Let's begin with a phenylalanine. It sits on a helix of our target, a coenzyme Q-binding protein COQ10 START domain-containing protein from Verrucomicrobiota, at the head of a run of greasy side chains. The first helix of a 65-residue minibinder leans against it.

Here is the target: MHKGNSIIMLAPKMAIFETAANLELWPQILPHYRFIKYLQRGDERNIVVMAATRSGIPISWTSEQIIDREKLEVRFHHLQAFTKGMRVVWTFDETPEGVLVEIVHDLDFRVPFLAPIADLIIGGFFIHHIASQTLRHMKKHLEAQAWRDNA

And here is the starting binder: NESDEERRLRRKGRRLLRALRSDPDSVSDEAIAAAARDFDLPPEMTEKHYRRMARTLRRELRAAQ

Predicted structure:
Amino acid sequence: MHKGNSIIMLAPKMAIFETAANLELWPQILPHYRFIKYLQRGDERNIVVMAATRSGIPISWTSEQIIDREKLEVRFHHLQAFTKGMRVVWTFDETPEGVLVEIVHDLDFRVPFLAPIADLIIGGFFIHHIASQTLRHMKKHLEAQAWRDNA
Amino acid sequence: NESDEERRLRRKGRRLLRALRSDPDSVSDEAIAAAARDFDLPPEMTEKHYRRMARTLRRELRAAQ
């Protein structure tokens, strides 16, 4: 499975990066996130339980989050449950149209003979949709914040 | 090194995916939910959640046609 989501945000790149890195903010600004629970918390590496919903259907997972301030990337590695082994990378690139924010999910399914259905349900229905909602609501929050800061 | 059960699941999955892509209304909510249960989904999912997932998935596949 390889799924990409992207959006253009009209906000400062560093503000976007810091918001993506600070998972504690996510339930406050992302309506599809139910909670975030830190199991280990450091400056650049966290172990977190992330809980979201899609259309009233709850899901949760445990991730290692790496905050890479040299590359300006936020990375996740899923540690257990149905998406164990998934790698996630957030990138932030300045363009003439604004900051291009991309999220790439990569997972080799542990049960290859189920991969077609697994890609439809896990990759499409859950992962791609949740990432799309995350980008849309983060854009709304950050652009509103940028407008207030410049007004 | 695929078992008979694994081969059966592969065929079931292929048939289900083909049916969903050609005519999502031809596939029952129960068939979609049963396939999803094979994935060790989060333990907080109840029977109602699997059925809701099935209905929502069908609606979205229909709209994409």

That phenylalanine is the target's F113. The site continues along a helical stretch to F126, and takes in a strand around I57 and a loop bearing F82. Nothing here is measured: the structures are predicted, and each edit's effect is inferred from how the computed interface rates. Edits are always to the binder, and each mutant is built on and compared with the best design so far, which I'll call the reference.

We start in a binder loop with M45→L, where the methionine rests on the target's I57. The mutant ranks about level, so the reference stands. Leucine keeps I57 and adds the target's P58, apparently an even trade between similar hydrophobic side chains.

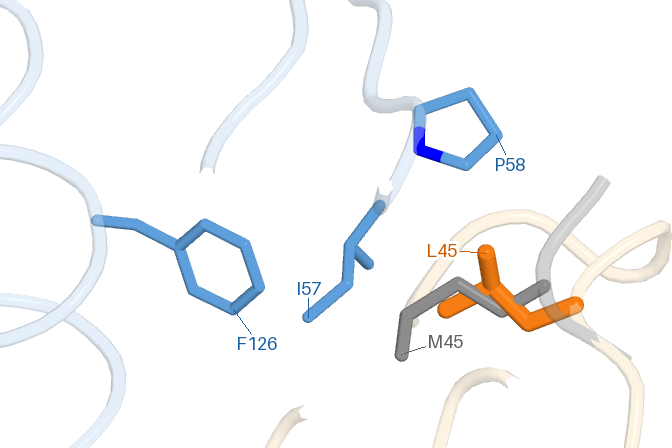
The M45→L edit, with the old side chain gray, the new one orange, and target residues I57, P58 and F126 blue. Dashes in these pictures mark polar contacts in a single prediction; the text goes by what most predictions agree on, which may be fewer bonds.

Now pair M45→F with T56→V in helix 3. The methionine touches the target's I57, the threonine its F125. The prediction hardly moves, and neither edit is kept. On the target, the new ring reaches I57, I59 and F126, while valine meets S55 and F125. So extra contacts need not lift a design.

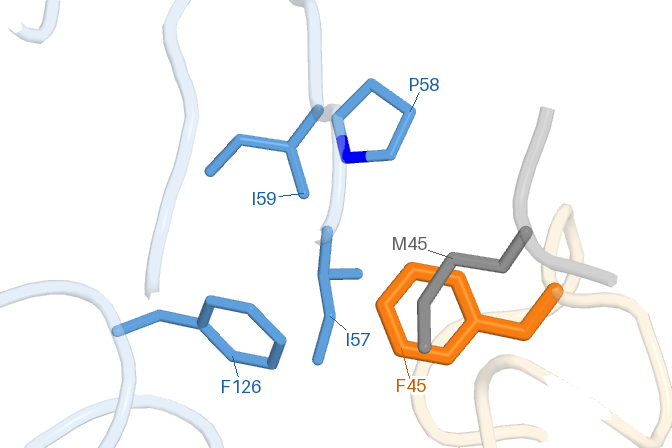
M45→F beside target residues I57, P58, I59 and F126.

Next come L9→V in helix 1 and D38→L in helix 2. L9 lies against the target's F113, and D38 only grazes its L114. This mutant comes out ahead in the prediction and becomes the reference. V9 still meets F113, and L38 settles onto L114. Replacing a charge beside a greasy patch plausibly helps, but we can't divide the credit between the edits.

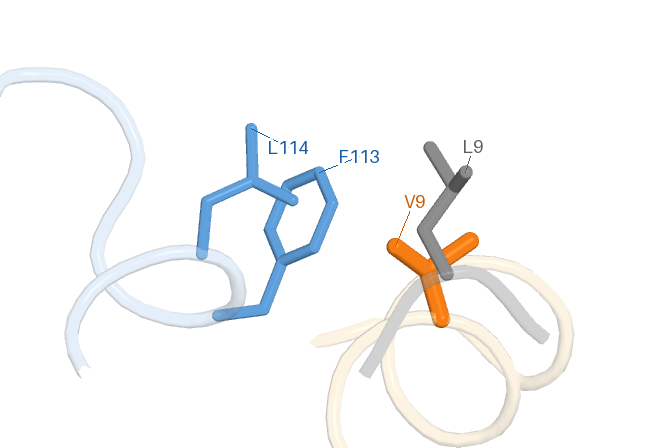
L9→V with target residues F113 and L114.

What about L17→F, in helix 1, where leucine contacts the target's P116 and L120? It ranks about the same, and leucine stays. The ring has the same partners, while other contacts come and go. The added bulk seems to be tolerated without offering anything more.

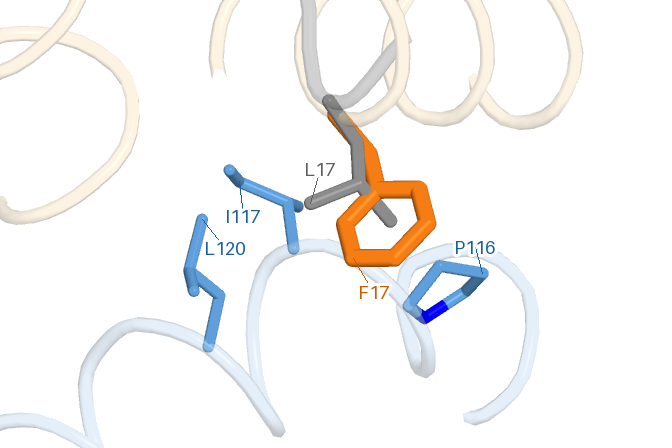
L17→F near target residues P116, I117 and L120.

One turn back along that helix is G13→L. The glycine scarcely reaches the target's I117. The mutant ranks higher, and we carry it forward. Leucine now presses on I117, as does the binder's L17, though its R14 leaves the target's P116. Probably the side chain fills an empty space, and leucine also favors a helix more than glycine does.

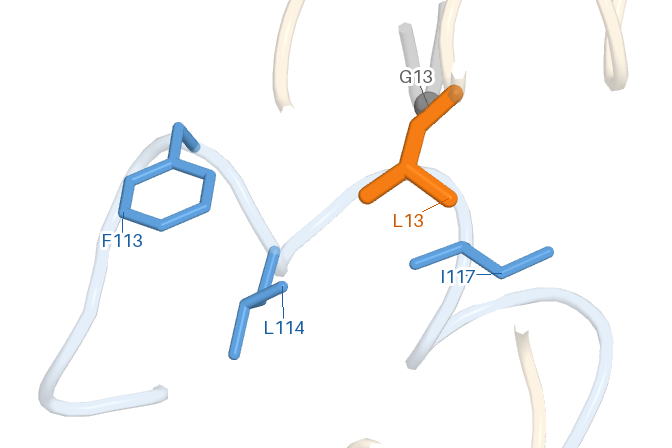
G13→L facing target residues F113, L114 and I117.

In the loop, P42→V replaces a proline that lies on the target's I59 and F82. The result is essentially a tie, so we keep proline. Valine holds I59 and gives up F82, which suggests that this particular contact with F82 matters little.

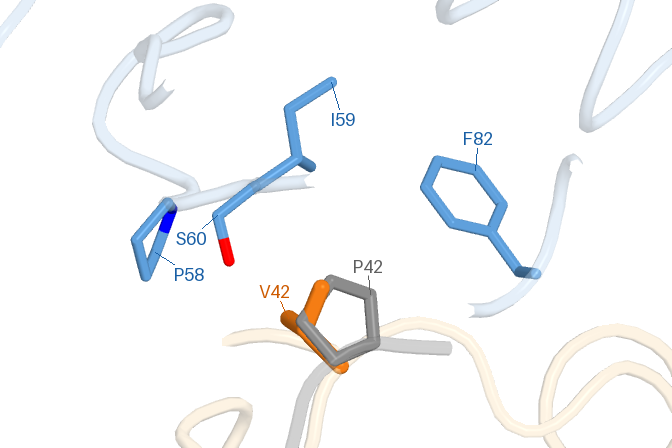
P42→V among target residues P58, I59, S60 and F82.

Over in helix 3 we have L57→Y. The binder's L57, not to be confused with the target's I57, nestles against target residues L120 and F125. This mutant falls far behind in the prediction. It has no reliable placement on the target, so I can't give you new contacts. Perhaps a large ring with a polar hydroxyl fits poorly where leucine sat.

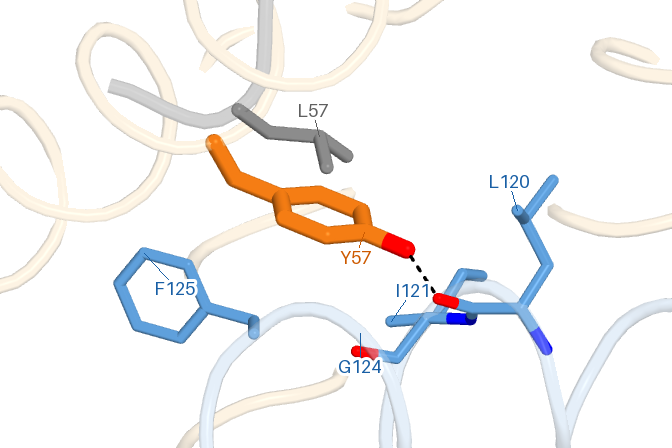
L57→Y with target residues L120, I121, G124 and F125.

A turn away, M53→W changes a methionine that spans the target's I57, F125 and F126. The mutant ranks far lower. Here too the modelled complex is too uncertain to read. My guess is that flexible methionine fits between the target's strand and helix in a way that bulky, rigid tryptophan cannot.

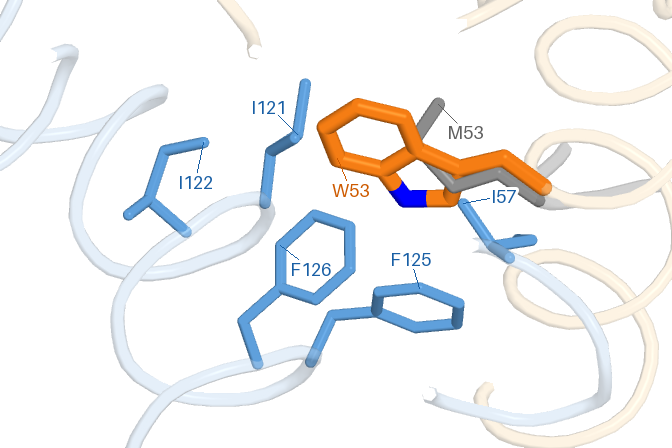
M53→W amid target residues I57, I121, I122, F125 and F126.

Back in the loop, take F39→W with D40→M. F39 sits among the target's L114, I117, A118 and I122, while D40 touches its F82 and shares a backbone hydrogen bond with it. The pair ranks lower. Tryptophan hydrogen-bonds to the F82 backbone and contacts F82 and the target's F109, but leaves I117. Methionine only brushes F82, and the old backbone bond is gone. The loop may be seated less well, through either edit or both.

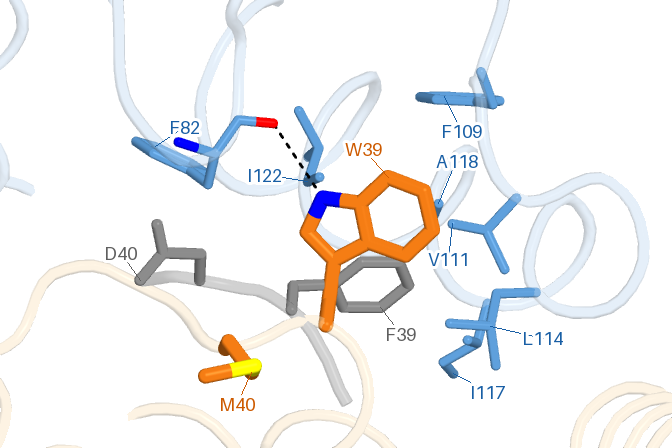
F39→W and D40→M with target residues including F82, F109, L114, I117 and I122.

Now L57→A shortens the leucine that meets the target's L120 and F125. It comes out far behind in the prediction, with no trustworthy arrangement of the two chains. Alanine is presumably too short to reach those partners. Taken with tyrosine, it suggests that this position depends on leucine's size and shape.

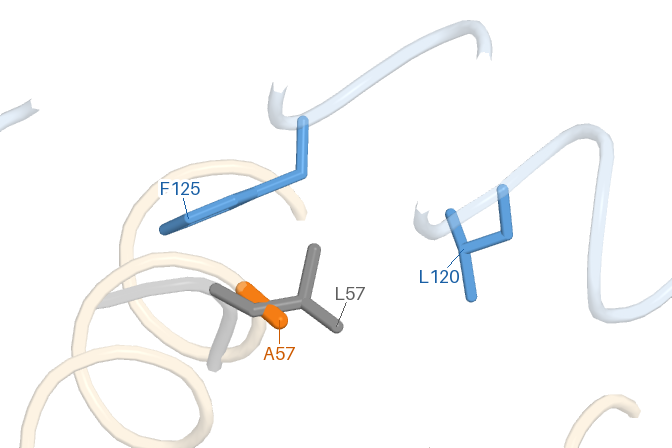
L57→A laid onto the earlier design's pose, with target residues L120 and F125.

Consider L41→F, at a loop leucine resting on the target's F82. This one ranks higher and becomes our reference. The ring keeps F82 and extends to the target's I121 and F126. Elsewhere, the binder's P42 leaves the target's I59, and its R52 shifts a hydrogen bond from the target's S55 backbone to that of G56. The likely gain is a side chain that bridges the target's loop and helix.

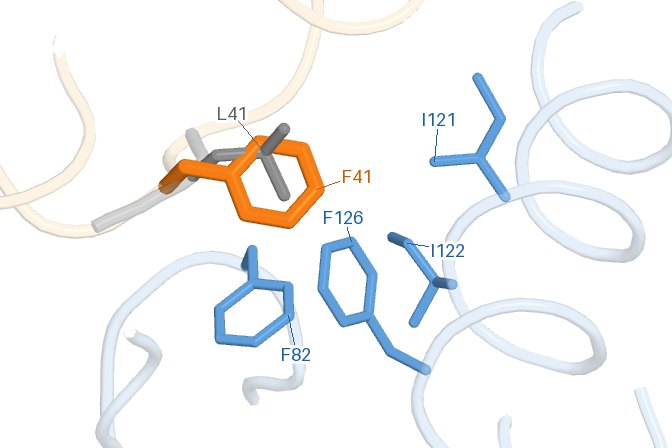
L41→F with target residues F82, I121, I122 and F126.

Nearby, F39→I replaces a ring that now contacts the target's F109, L114, I117, A118 and I122. The prediction puts the mutant behind. Isoleucine trades F109 and L114 for the target's F82 and I121, and the binder's D40 loses its backbone bond to F82. That bond also vanishes in the tryptophan-containing mutant, so phenylalanine may help hold the loop in position.

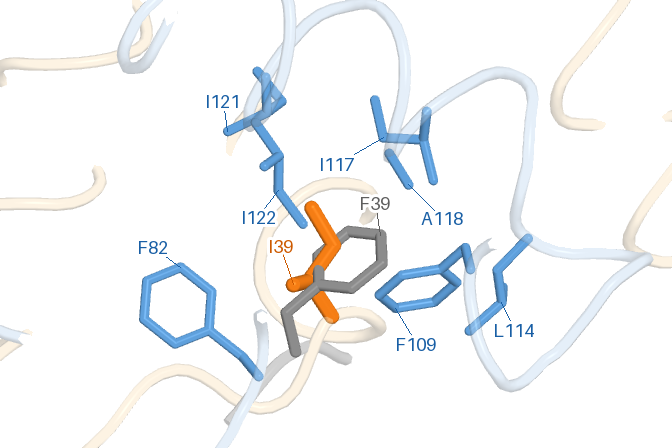
F39→I among target residues F82, F109, L114, I117, A118, I121 and I122.

In helix 3, H49→L swaps out a histidine lying on the target's I57 and P58. It ranks lower. Leucine keeps both partners, so its own contacts don't explain the drop. The cost may be indirect, since the binder's F41, E44 and R52 lose their respective contacts with the target's I121, P58 and G56.

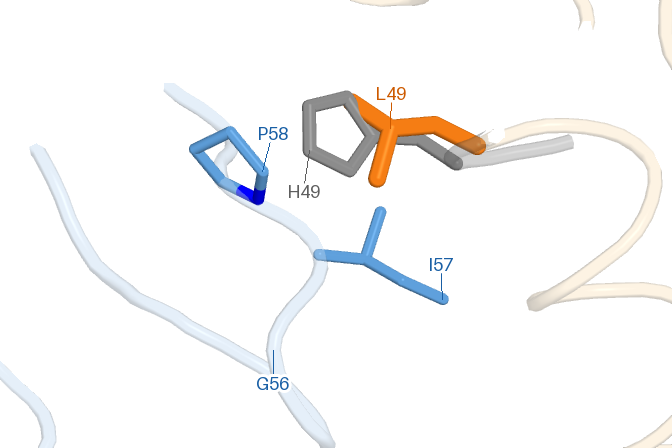
H49→L beside target residues G56, I57 and P58.

Then there is A36→V in helix 2, where alanine touches the target's I121. The mutant ranks much lower. Valine still meets I121, but the binder's L17 and A35 come off the target's I117, and helix 1 makes new contacts nearby. I suspect the space is tight enough that a branched side chain nudges the helices out of place. Valine is also less comfortable in a helix.

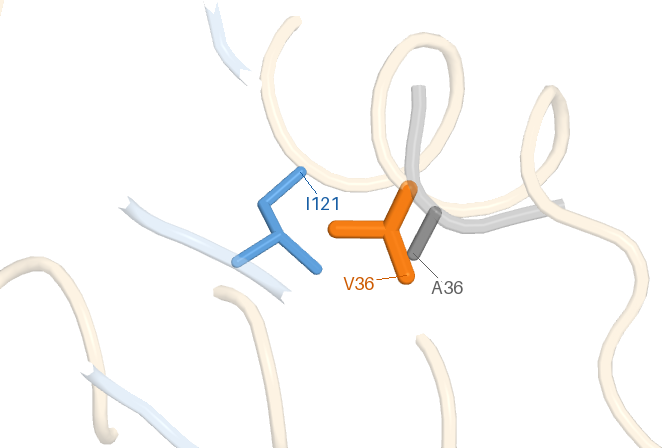
A36→V against target residue I121.

Let's combine L17→V with T56→V. L17 covers the target's P116, I117 and L120, and T56 touches its F125. Together they come out behind in the prediction. V17 no longer reaches L120, while V56 keeps F125 and adds the target's S55. Lost reach at 17 is a plausible cause, as T56→V also appears in a mutant that ties, but neither edit is tested alone.

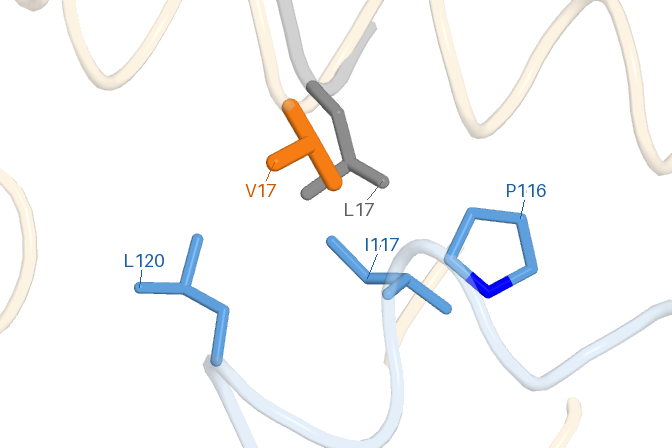
L17→V with target residues P116, I117 and L120.

Another pairing is P42→D with L57→F. In this reference the proline contacts the target's S60 and F82, and the leucine its L120 and F125. The mutant ranks lower by a wide margin. Yet aspartate makes a salt bridge to the target's R34 and a hydrogen bond to S60, and phenylalanine keeps leucine's partners. The loop's contacts rearrange, including loss of the binder's D40 backbone bond. That could be the cost, or it could be a poor fit at 57, as the other substitutions there suggest.

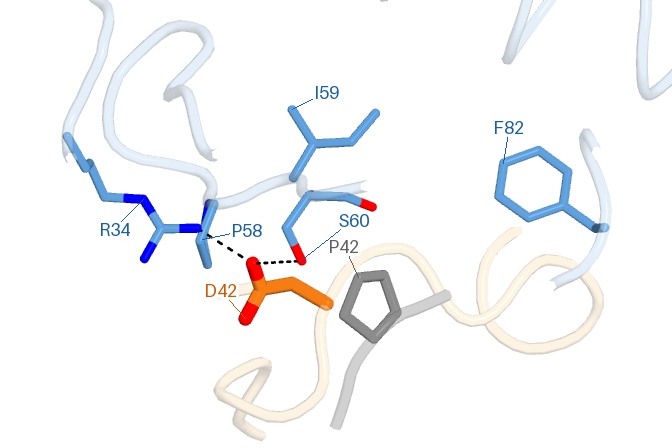
P42→D near target residues R34, P58, I59, S60 and F82.

Now take A35→G in helix 2 with D40→L in the loop. A35 leans on the target's I117, while D40 touches its A81 and bonds to the F82 backbone. This mutant comes out behind in the prediction. Glycine makes no lasting contact. Leucine takes up the target's F82 and F126, while the binder's F41 loses both, along with I121. Leucine may be displacing its neighbor, and glycine may loosen the helix, but we can't separate the two.

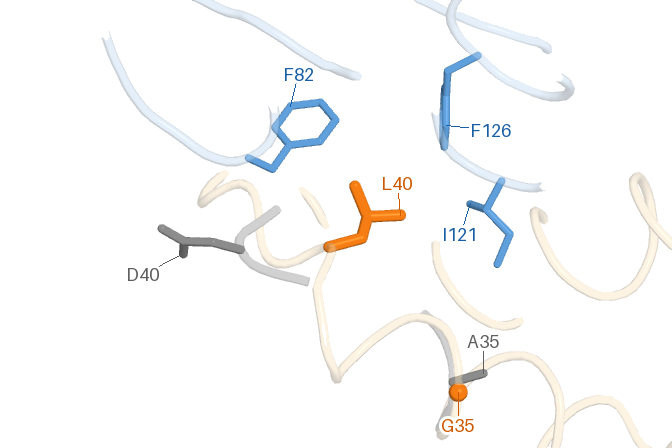
D40→L and A35→G with target residues F82, I121 and F126, the old binder laid onto the new pose.

So the best design overall carries L9→V, G13→L, D38→L and L41→F. It ranks far higher than the start, and its interface is predicted with confidence.

Here is its sequence: NESDEERRVRRKLRRLLRALRSDPDSVSDEAIAAAARLFDFPPEMTEKHYRRMARTLRRELRAAQ

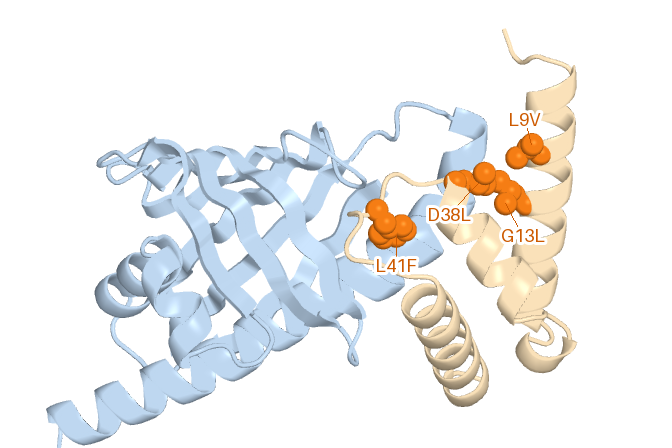
The whole final complex, with the target pale blue, the binder pale orange, and side chains that differ from the start as orange spheres.

What does this target want from a binder? The predictions favor hydrophobic side chains matched in size to its helical face. In the binder's helix 1, that means leucine at 13 against the target's I117, and leucine or phenylalanine at 17, long enough to reach its L120. Valine at 9 and leucine at 38 are favored as a pair, although L38 is not a steady contact in the final complex. In the loop, the predictions favor phenylalanines at 39 and 41, with D40 between them bonded to the backbone of the target's F82. In helix 3, they favor histidine at 49 on the target's strand, and methionine at 53 and leucine at 57 around its F125.

Binder position 45 accepts other hydrophobic residues, and 42 accepts valine. The predictions argue against tryptophan at 53, valine in place of the small alanine at 36, and either shrinking L57 or making it aromatic. And judge any new contact by what happens around it, because several mutants here gain contacts, lose others nearby, and rank lower.